Tuning an antibody against a glutaredoxin domain protein

The surface this antibody covers in the models runs along one helix of its target, around the loop that follows and onto a strand, taking in another loop and a helical stretch near the end of the chain. The target is a glutaredoxin domain-containing protein from Saezia sanguinis.

Target sequence: MKLLGQTPPQQIRRFKNTWLYPSASKITITTNQMKKLIIIAVIAFCGYLAYQEYTEKPPVYTGAPYIHVYGRTNCSYTRQMMQYLQTQGTPFSFYSVDNASTADRLHTNMRAAGLNTRSYYLPVVDVSGQISIRPDPKTVSADYYR

Starting antibody Fv: VH: QVQLQESGPGLVAPSQSLSITCTVSGFSLDDYSVNWVRQPPGKGLEWLGMISSEGITRYNSALKSRLSISKDNSKSQVFLKMNSLHTDDTARYYCARLDISFNAYWGQGTTLTVSS VL: DIVLTQSPASLSASVGETVTITCRASGNIYGFLAWYQQKQGKSPQLLVYYASDLADGVPSRFSGSGSGTQYSLKINSLQPDDFGSYYCQHLLRTPLTFGGGTKLEIK

Co-folded model of the target and the binder:
């Protein structure tokens, strides 16, 4: 059995060619010691999986590019975003956050992206699956064409 | 001062191609989009297309197959090309800088007549 | 494409009268609407942007209003210089279509 991912090289002493052997309990390892080793291995493996999922980048959107602008028309930042995109001829769709089903869909997507849905500035902009709160309009347009 | 000026051939035969140049001054094509609009005699305004500051083009869908817009920022020029001309393409052609929040600037326009 | 329906197509009025021109959009344009004045033989000139904001140098007797799909241009106390053609244009997204125009003539 190879639970020791770390064969301890420091247990190899430089005195002649004699290896130092761990003493005791090699054949007498109890069921409780085996359970502890298994539990540690499961925790380490679960931690590795959680770490891997935490560091794994979100799936890249591969469909046709899009921009969805979420906001209110009486919000100056929302107007500035839409004005910039219009001036550049960059296609976008506007959705009002005062529509309950729109807000629910937006909040679901924001939570999946790790964003705060209780209080946030407008506009919220989704560029081909990448959601940002009050982003720079130049960046939004550039990301559409990336 | 912001100025736009169109220049074109004036008279072109049917089935030929149109090339109109918009020369701009008082602003940089690196910073602003330019739009093309036409107006047939006695009729309304028709948006043809635009080229953005970053070189993105958009066209009127009914005319897209015949239109091409390009620019040369170093010469402060925007070009409109239209292929396969019909007599219905007879119009005054404008270039314009259309800012939705502030000012709009129009050239004086150049008249194109499509006739044999 | 968003279609703008402008009415009336023509209008006769006397100096000193108040007139209203309407522009109806086939879909919500969120106030991204401009009004232009065009005099015979001249280029269009901006009067109103963002539905209700007056362009620089435009007299206060001009006013724009509206939201959603319904927009209006009102001209109070007509002056001789106000006669000509008027166009609305939406600026929400390409194609940036125009209304059919309104010719304002002296009665």
């Amino acid at each position: 059995m190879k639970l020791l991912g770390q064969t301890p090289p420091q247990q190899i002493r430089r005195f002649k060619n004699t290896w130092l052997y761990p003493s005791a309990s090699k054949i007498t390892i109890t069921t409780n010691q085996m359970k502890k080793l298994i539990i540690i291995a499961v925790i380490a493996f679960c931690g590795y999986l959680a770490y891997q999922e935490y560091t794994e980048k979100p799936p890249v959107y591969t469909g046709a590019p899009y921009i969805h602008v979420y906001g209110r028309t009486n919000c100056s930042y929302t107007r500035q975003m839409m004005q910039y995109l219009q001036t550049q001829g960059t296609p976008f769709s506007f959705y009002s956050v005062d529509n309950a089903s729109t807000a629910d869909r937006l909040h679901t997507n924001m939570r999946a992206a790790g964003l705060n849905t209780r209080s946030y500035y407008l506009p919220v902009v989704d560029v081909s699956g990448q959601i940002s709160i009050r982003p720079d309009p130049k960046t939004v347009s550039a990301d559409y064409y990336r | 001062q912001v100025q736009l000026q169109e220049s074109g051939p004036g008279l072109v035969a049917p089935s030929q191609s149109l090339s109109i140049t918009c020369t701009v001054s008082g602003f940089s094509l690196d910073d602003y989009s330019v739009n093309w609009v036409r107006q047939p005699p006695g009729k309304g305004l028709e948006w043809l297309g635009m080229i953005s500051s970053e070189g993105i083009t958009r066209y009127n869908s009914a005319l897209k197959s015949r239109l091409s817009i390009s620019k040369d920022n170093s010469k402060s020029q925007v070009f409109l090309k239209m292929n396969s001309l019909h007599t219905d393409d007879t119009a005054r052609y404008y270039c314009a800088r259309l800012d939705i929040s502030f000012n709009a600037y129009w050239g004086q326009g150049t008249t194109l007549t499509v006739s044999s | 494409d968003i279609v703008l329906t402008q009415s009336p197509a023509s209008l006769s009025a006397s100096v000193g009268e108040t007139v209203t021109i309407t522009c109806r959009a086939s879909g919500n344009i969120y106030g991204f609407l401009a009004w232009y004045q065009q005099k015979q033989g001249k280029s269009p000139q901006l009067l109103v942007y963002y539905a209700s904001d007056l362009a620089d140098g435009v007299p206060s007797r001009f006013s724009g209003s509206g939201s959603g799909t319904q927009y209006s241009l009102k001209i109070n106390s007509l002056q001789p210089d106000d006669f000509g053609s008027y166009y609305c244009q939406h600026l929400l997204r390409t194609p940036l279509t125009f209304g059919g125009g309104t010719k304002l003539e002296i009665k």

H: and L: mark the antibody's heavy and light chains, each numbered sequentially, and residues without a prefix belong to the target. Every structure and every shift in binding here is a computed prediction, unchecked by experiment. Each variant is made from the current lead and compared with it. At first that is the starting design, which the model cannot place reliably on the target.

What does H:R58->Y + L:Y30->F do?

Result: The pair is predicted to weaken binding. It trades a positive charge in CDR-H2 for an aromatic ring and removes a hydroxyl from CDR-L1. Neither design has a dependable pose, so contacts cannot explain the loss.

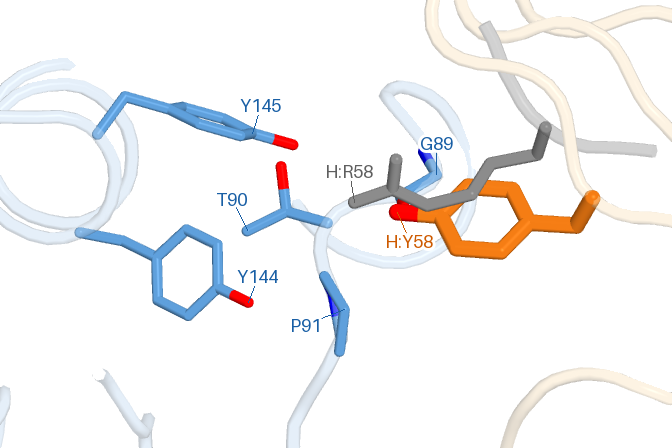
H:R58->Y beside target G89, P91 and Y145, with the old side chain gray, the new one orange and target residues blue. Here and below, any dashes link polar atoms that lie close in one sampled model; the text goes by what most predictions agree on, which may be fewer bonds.

How does H:S52->R + L:Y30->R fare?

Result: By the model, this variant is less likely to bind. Long, positive side chains replace a small serine in CDR-H2 and a ring in CDR-L1, and the antibody's placement stays uncertain.

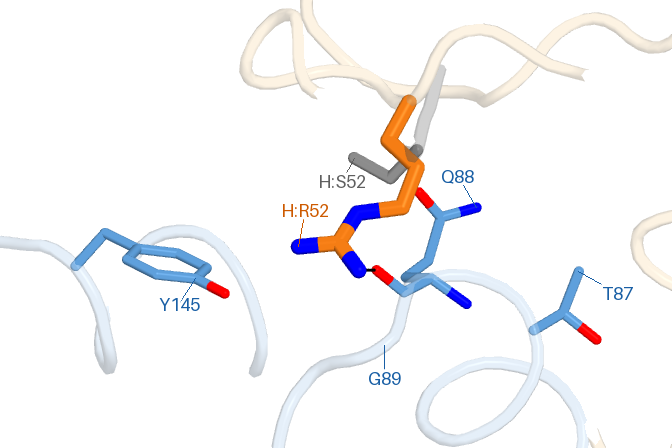
H:S52->R with target T87, Q88, G89 and Y145.

What about H:S101->Y, in CDR-H3?

Result: It is predicted to be harmful. Tyrosine keeps a hydroxyl while adding much bulk, but without a settled pose the cause is unclear.

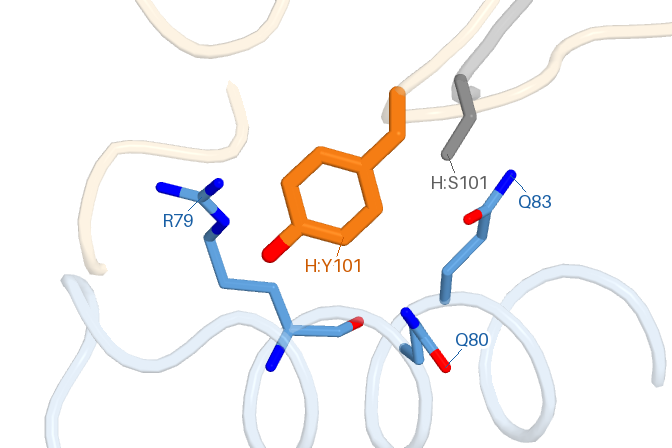
H:S101->Y with target R79, Q80 and Q83.

What happens with H:S52->Q + H:I100->Y?

Result: Predicted binding weakens. Both side chains grow, adding an amide to CDR-H2 and a ring to CDR-H3, and neither has a partner that can be identified with confidence.

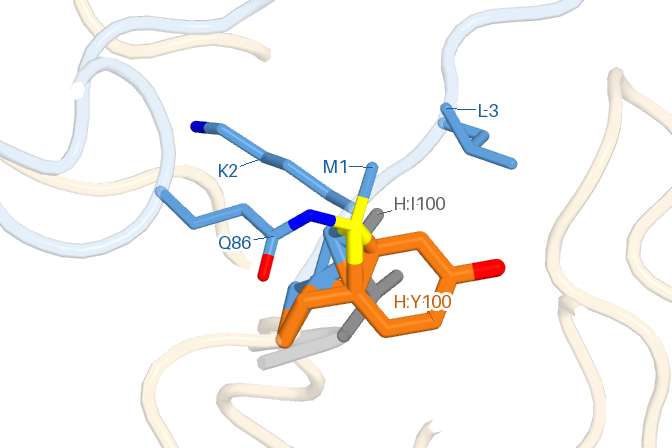
H:I100->Y with target M1, K2, L3 and Q86, the old binder overlaid on the new pose.

How does the model judge H:I56->P + L:Y30->F?

Result: The combination is predicted to be damaging. Proline restricts the CDR-H2 backbone, though no reliable structure shows whether that matters. L:Y30->F has now appeared in two losing pairs, neither of which isolates its effect.

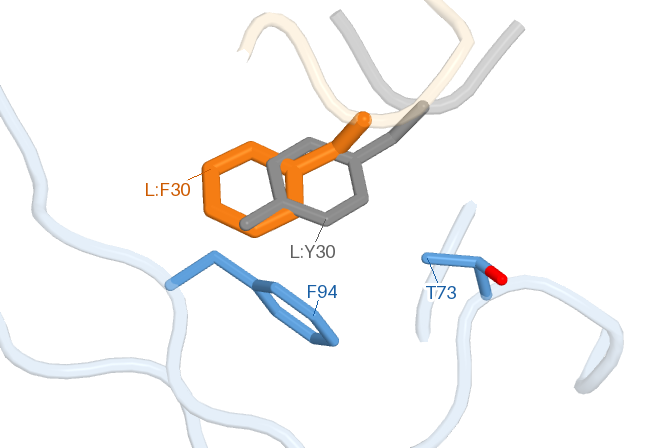
L:Y30->F with target T73 and F94.

What comes of L:F32->A + L:L92->W?

Result: The model finds this variant less likely to bind. CDR-L1 loses a ring and CDR-L3 gains a larger one, with the binding arrangement still unresolved.

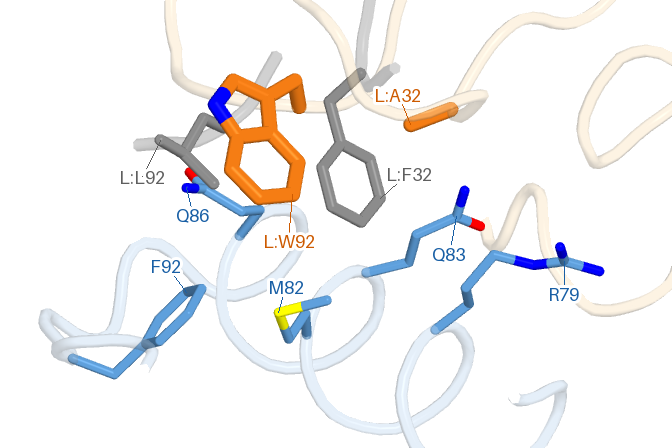
L:L92->W and L:F32->A with target R79, M82, Q83, Q86 and F92.

What does H:R58->S do alone?

Result: It is predicted to weaken binding, so the starting design remains the current lead. The single substitution suggests that arginine's reach or charge is useful here, although there are no trustworthy contacts to compare.

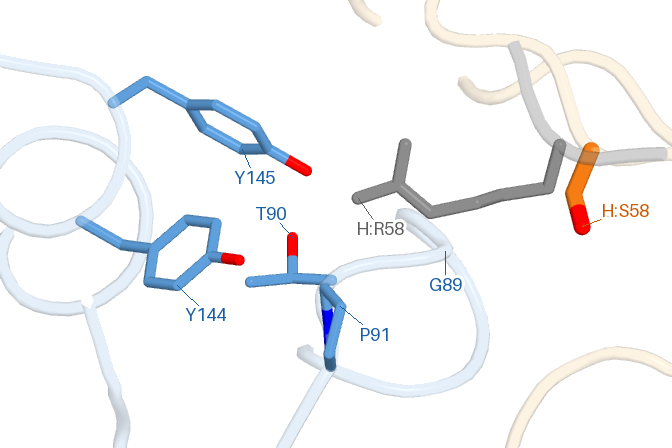
H:R58->S with target G89, P91 and Y145.

How about H:S101->D + L:Y50->Q?

Result: The pair is predicted to strengthen binding and becomes the current lead. The antibody now has a defined pose, in which L:Q50 in CDR-L2 hydrogen bonds to target R79. Glutamine's amide oxygen is a natural acceptor for arginine. H:D101 makes no consistent target contact, but it could act through loop shape, so the credit cannot be divided.

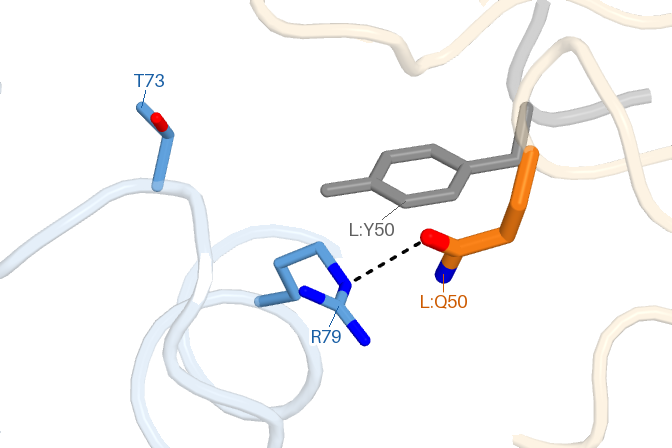
L:Y50->Q with target T73 and R79.

What follows from H:D99->N + L:F32->Q?

Result: This is predicted to be very damaging. In the current lead, H:D99 only grazes target Q83 and T87, while L:F32 lies against R79 and M82. The variant loses its defined pose. A polar amide may be a poor replacement for a ring beside methionine, though the lost negative charge could also contribute.

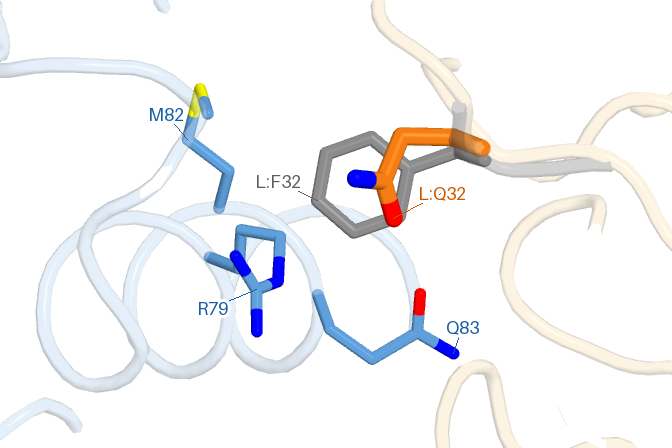
L:F32->Q overlaid on the earlier pose, with target R79, M82 and Q83.

Where does H:R58->F + H:I100->F take the design?

Result: It is far less likely to bind, by the model. H:R58 normally rests on target G89 and hydrogen bonds to its backbone and to Y145, whereas H:I100 just brushes Q83. Phenylalanine's side chain cannot make those bonds, a plausible reason why the variant no longer settles into place. That fits the earlier losses with tyrosine and serine at H:58.

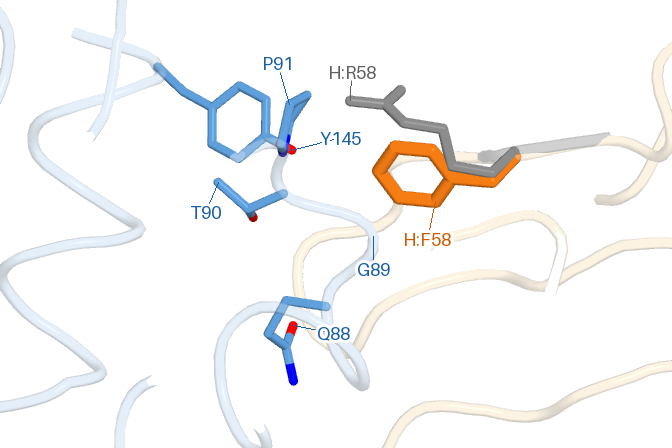
H:R58->F overlaid on the earlier pose, with target Q88, G89 and Y145.

What is the effect of H:I100->S?

Result: It is predicted to be helpful and joins the current lead. Where isoleucine hardly meets target Q83, serine sits against it. A small polar side chain probably suits this glutamine-rich helix better, consistent with the losses of both pairs that put a ring at H:100.

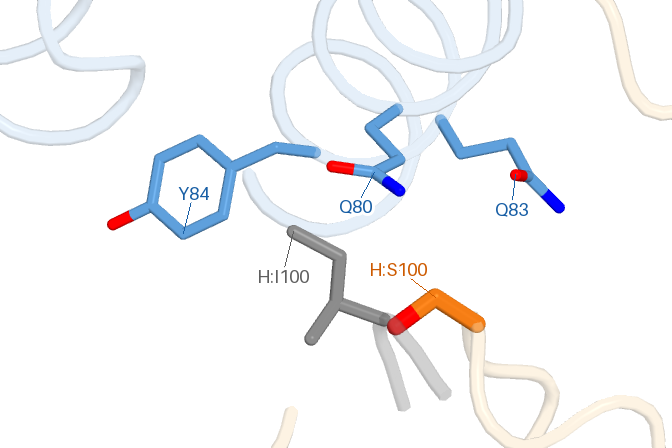
H:I100->S with target Q80, Q83 and Y84.

How does L:F32->A + L:L91->D compare?

Result: Predicted binding weakens sharply. L:F32 spans target R79, M82 and Q83 in the current lead, and L:L91 lightly touches Q86. Alanine gives up the ring's packing surface, and aspartate may bring a charge into a sheltered spot. Either could explain why the pose becomes unreliable.

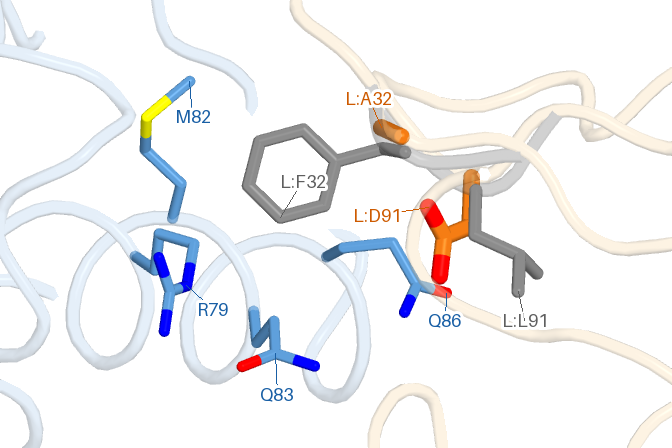
L:F32->A and L:L91->D overlaid on the earlier pose, with target R79, M82, Q83 and Q86.

What about the charge reversal L:R93->E?

Result: It is predicted to be very harmful. This CDR-L3 arginine only skims target Q86 and F92, yet the variant has no dependable pose. Such faint contacts do not explain so large a loss, though electrostatics or loop shape might.

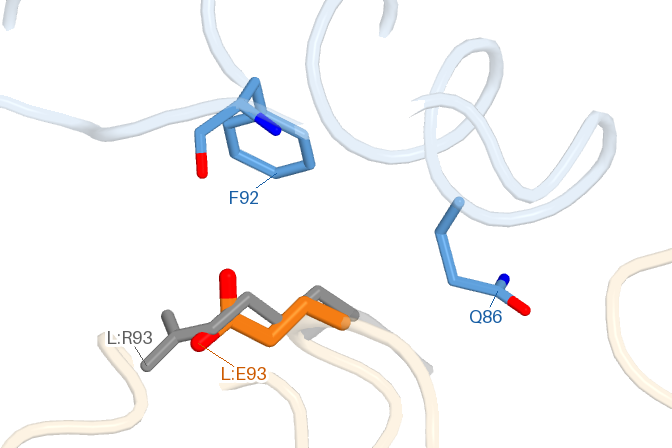
L:R93->E overlaid on the earlier pose, with target Q86 and F92.

What does L:F32->I + L:R93->Y bring?

Result: The model rates it much less likely to bind. A branched side chain replaces the flat ring on target R79, M82 and Q83, the arginine near Q86 and F92 goes, and the placement turns uncertain. Hydrophobicity alone may not suffice at L:32, but L:93 is sensitive enough that it could account for the loss.

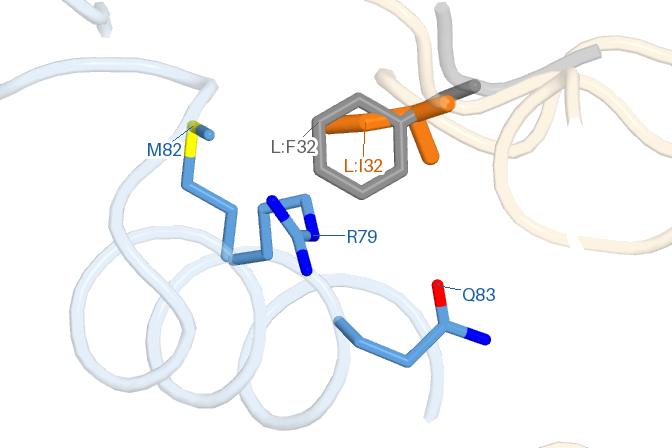
L:F32->I with target R79, M82 and Q83.

How does H:D99->E + L:F32->T turn out?

Result: It is predicted to weaken binding greatly, and no clear pose survives. H:D99, in marginal contact with target T87, lengthens but keeps its charge. The more drastic change is at L:32, where threonine is probably too short to span R79, M82 and Q83, though neither substitution is tested alone.

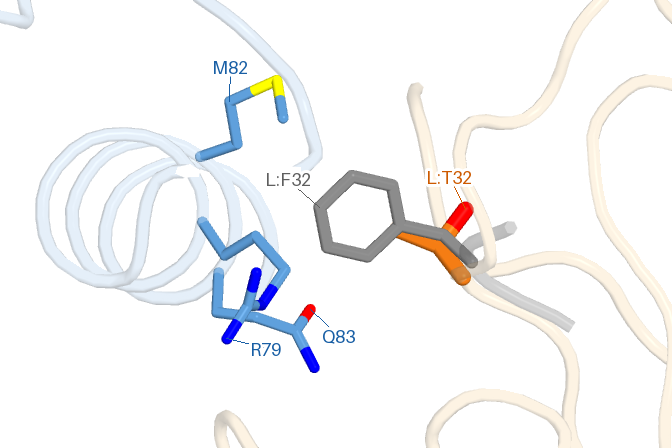
L:F32->T with target R79, M82 and Q83.

What happens with L:Y30->N?

Result: The substitution is predicted to be severely damaging. Tyrosine leans on target T73 and F94, and with asparagine the model cannot place the antibody reliably. A small amide likely cannot replace a ring's packing against F94.

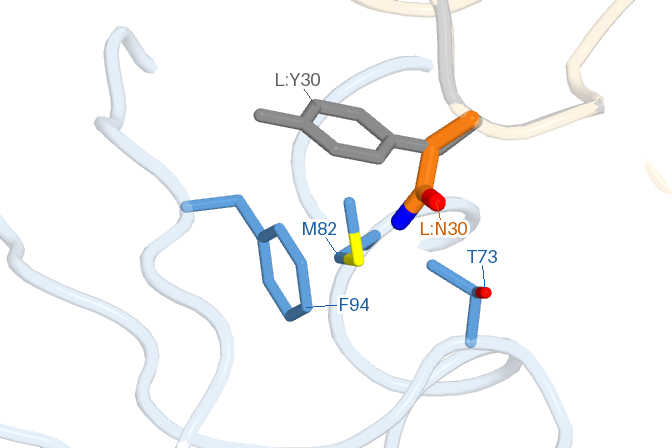
L:Y30->N overlaid on the earlier pose, with target T73, M82 and F94.

What comes of H:F102->G + L:Q50->W?

Result: The pair is predicted to be highly advantageous and becomes the current lead. Beforehand, L:Q50 hydrogen bonds to target R79 and Q83. L:W50 keeps a bond to Q83 and spreads across T73, R79, M82 and Q83, as suits a broad ring with its own NH donor.

Nearby, L:Y30 lets go of T73, and L:F32 trades R79 for Q86. H:S100 and the backbone of H:L98 both gain hydrogen bonds to Q86. H:102 has no lasting target contact before or after, but glycine may give CDR-H3 room to adjust, so the gain belongs to the pair.

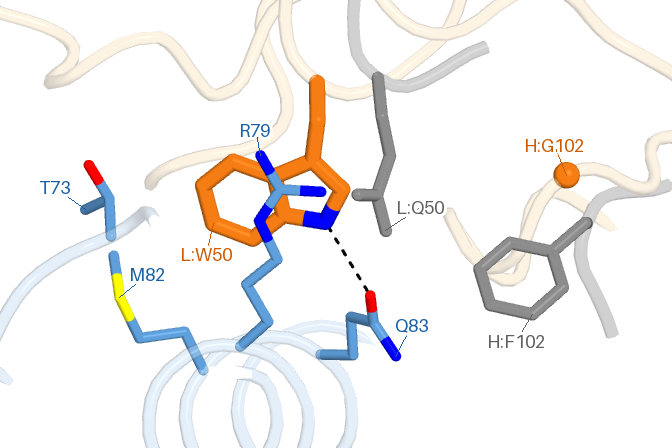
L:Q50->W and H:F102->G with target T73, R79, M82 and Q83.

This variant is the best overall. It differs from the start by H:I100->S + H:S101->D + H:F102->G + L:Y50->W, has a confidently modelled interface and is predicted to be far more likely to bind.

Final design: VH: QVQLQESGPGLVAPSQSLSITCTVSGFSLDDYSVNWVRQPPGKGLEWLGMISSEGITRYNSALKSRLSISKDNSKSQVFLKMNSLHTDDTARYYCARLDSDGNAYWGQGTTLTVSS VL: DIVLTQSPASLSASVGETVTITCRASGNIYGFLAWYQQKQGKSPQLLVYWASDLADGVPSRFSGSGSGTQYSLKINSLQPDDFGSYYCQHLLRTPLTFGGGTKLEIK

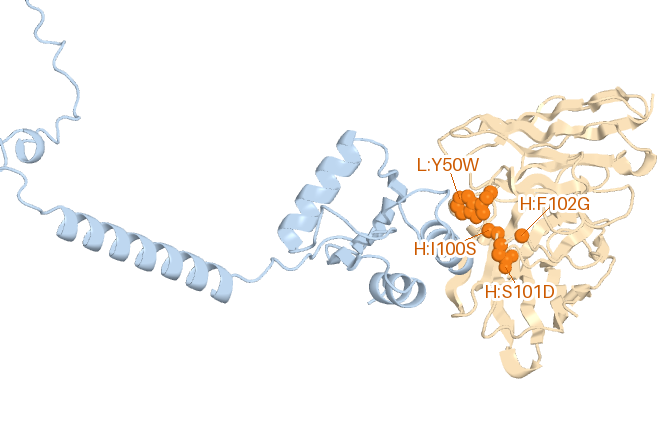
The final complex, with the target pale blue, the binder pale orange and side chains that differ from the start as orange spheres.

The predictions favor aromatic light-chain residues over the target's helix and strand: L:W50 and L:F32 around M82 and Q83, and L:Y30 on F94. Alongside them, L:D53 forms a salt bridge with R79 and L:L92 meets F92. Target Q86 is a hub, packed by L:F32, L:L91 and L:L96 and hydrogen bonded by CDR-H3, where a small polar residue is preferred at H:100.

At the helix's end and the loop beyond, the predictions favor hydrogen bonding: H:S33 to the T87 backbone, H:S52 and H:S53 to Q88, and H:R58 to the G89 backbone and Y145, with nonpolar support from H:M50 and H:I56. Many of these roles rest on the modelled structure alone. Single substitutions argue against shrinking H:R58, removing the ring of L:Y30, reversing the charge of L:R93 or placing tyrosine at H:101. Paired ones suggest, less directly, keeping L:F32 and avoiding bulk at H:52 and H:100.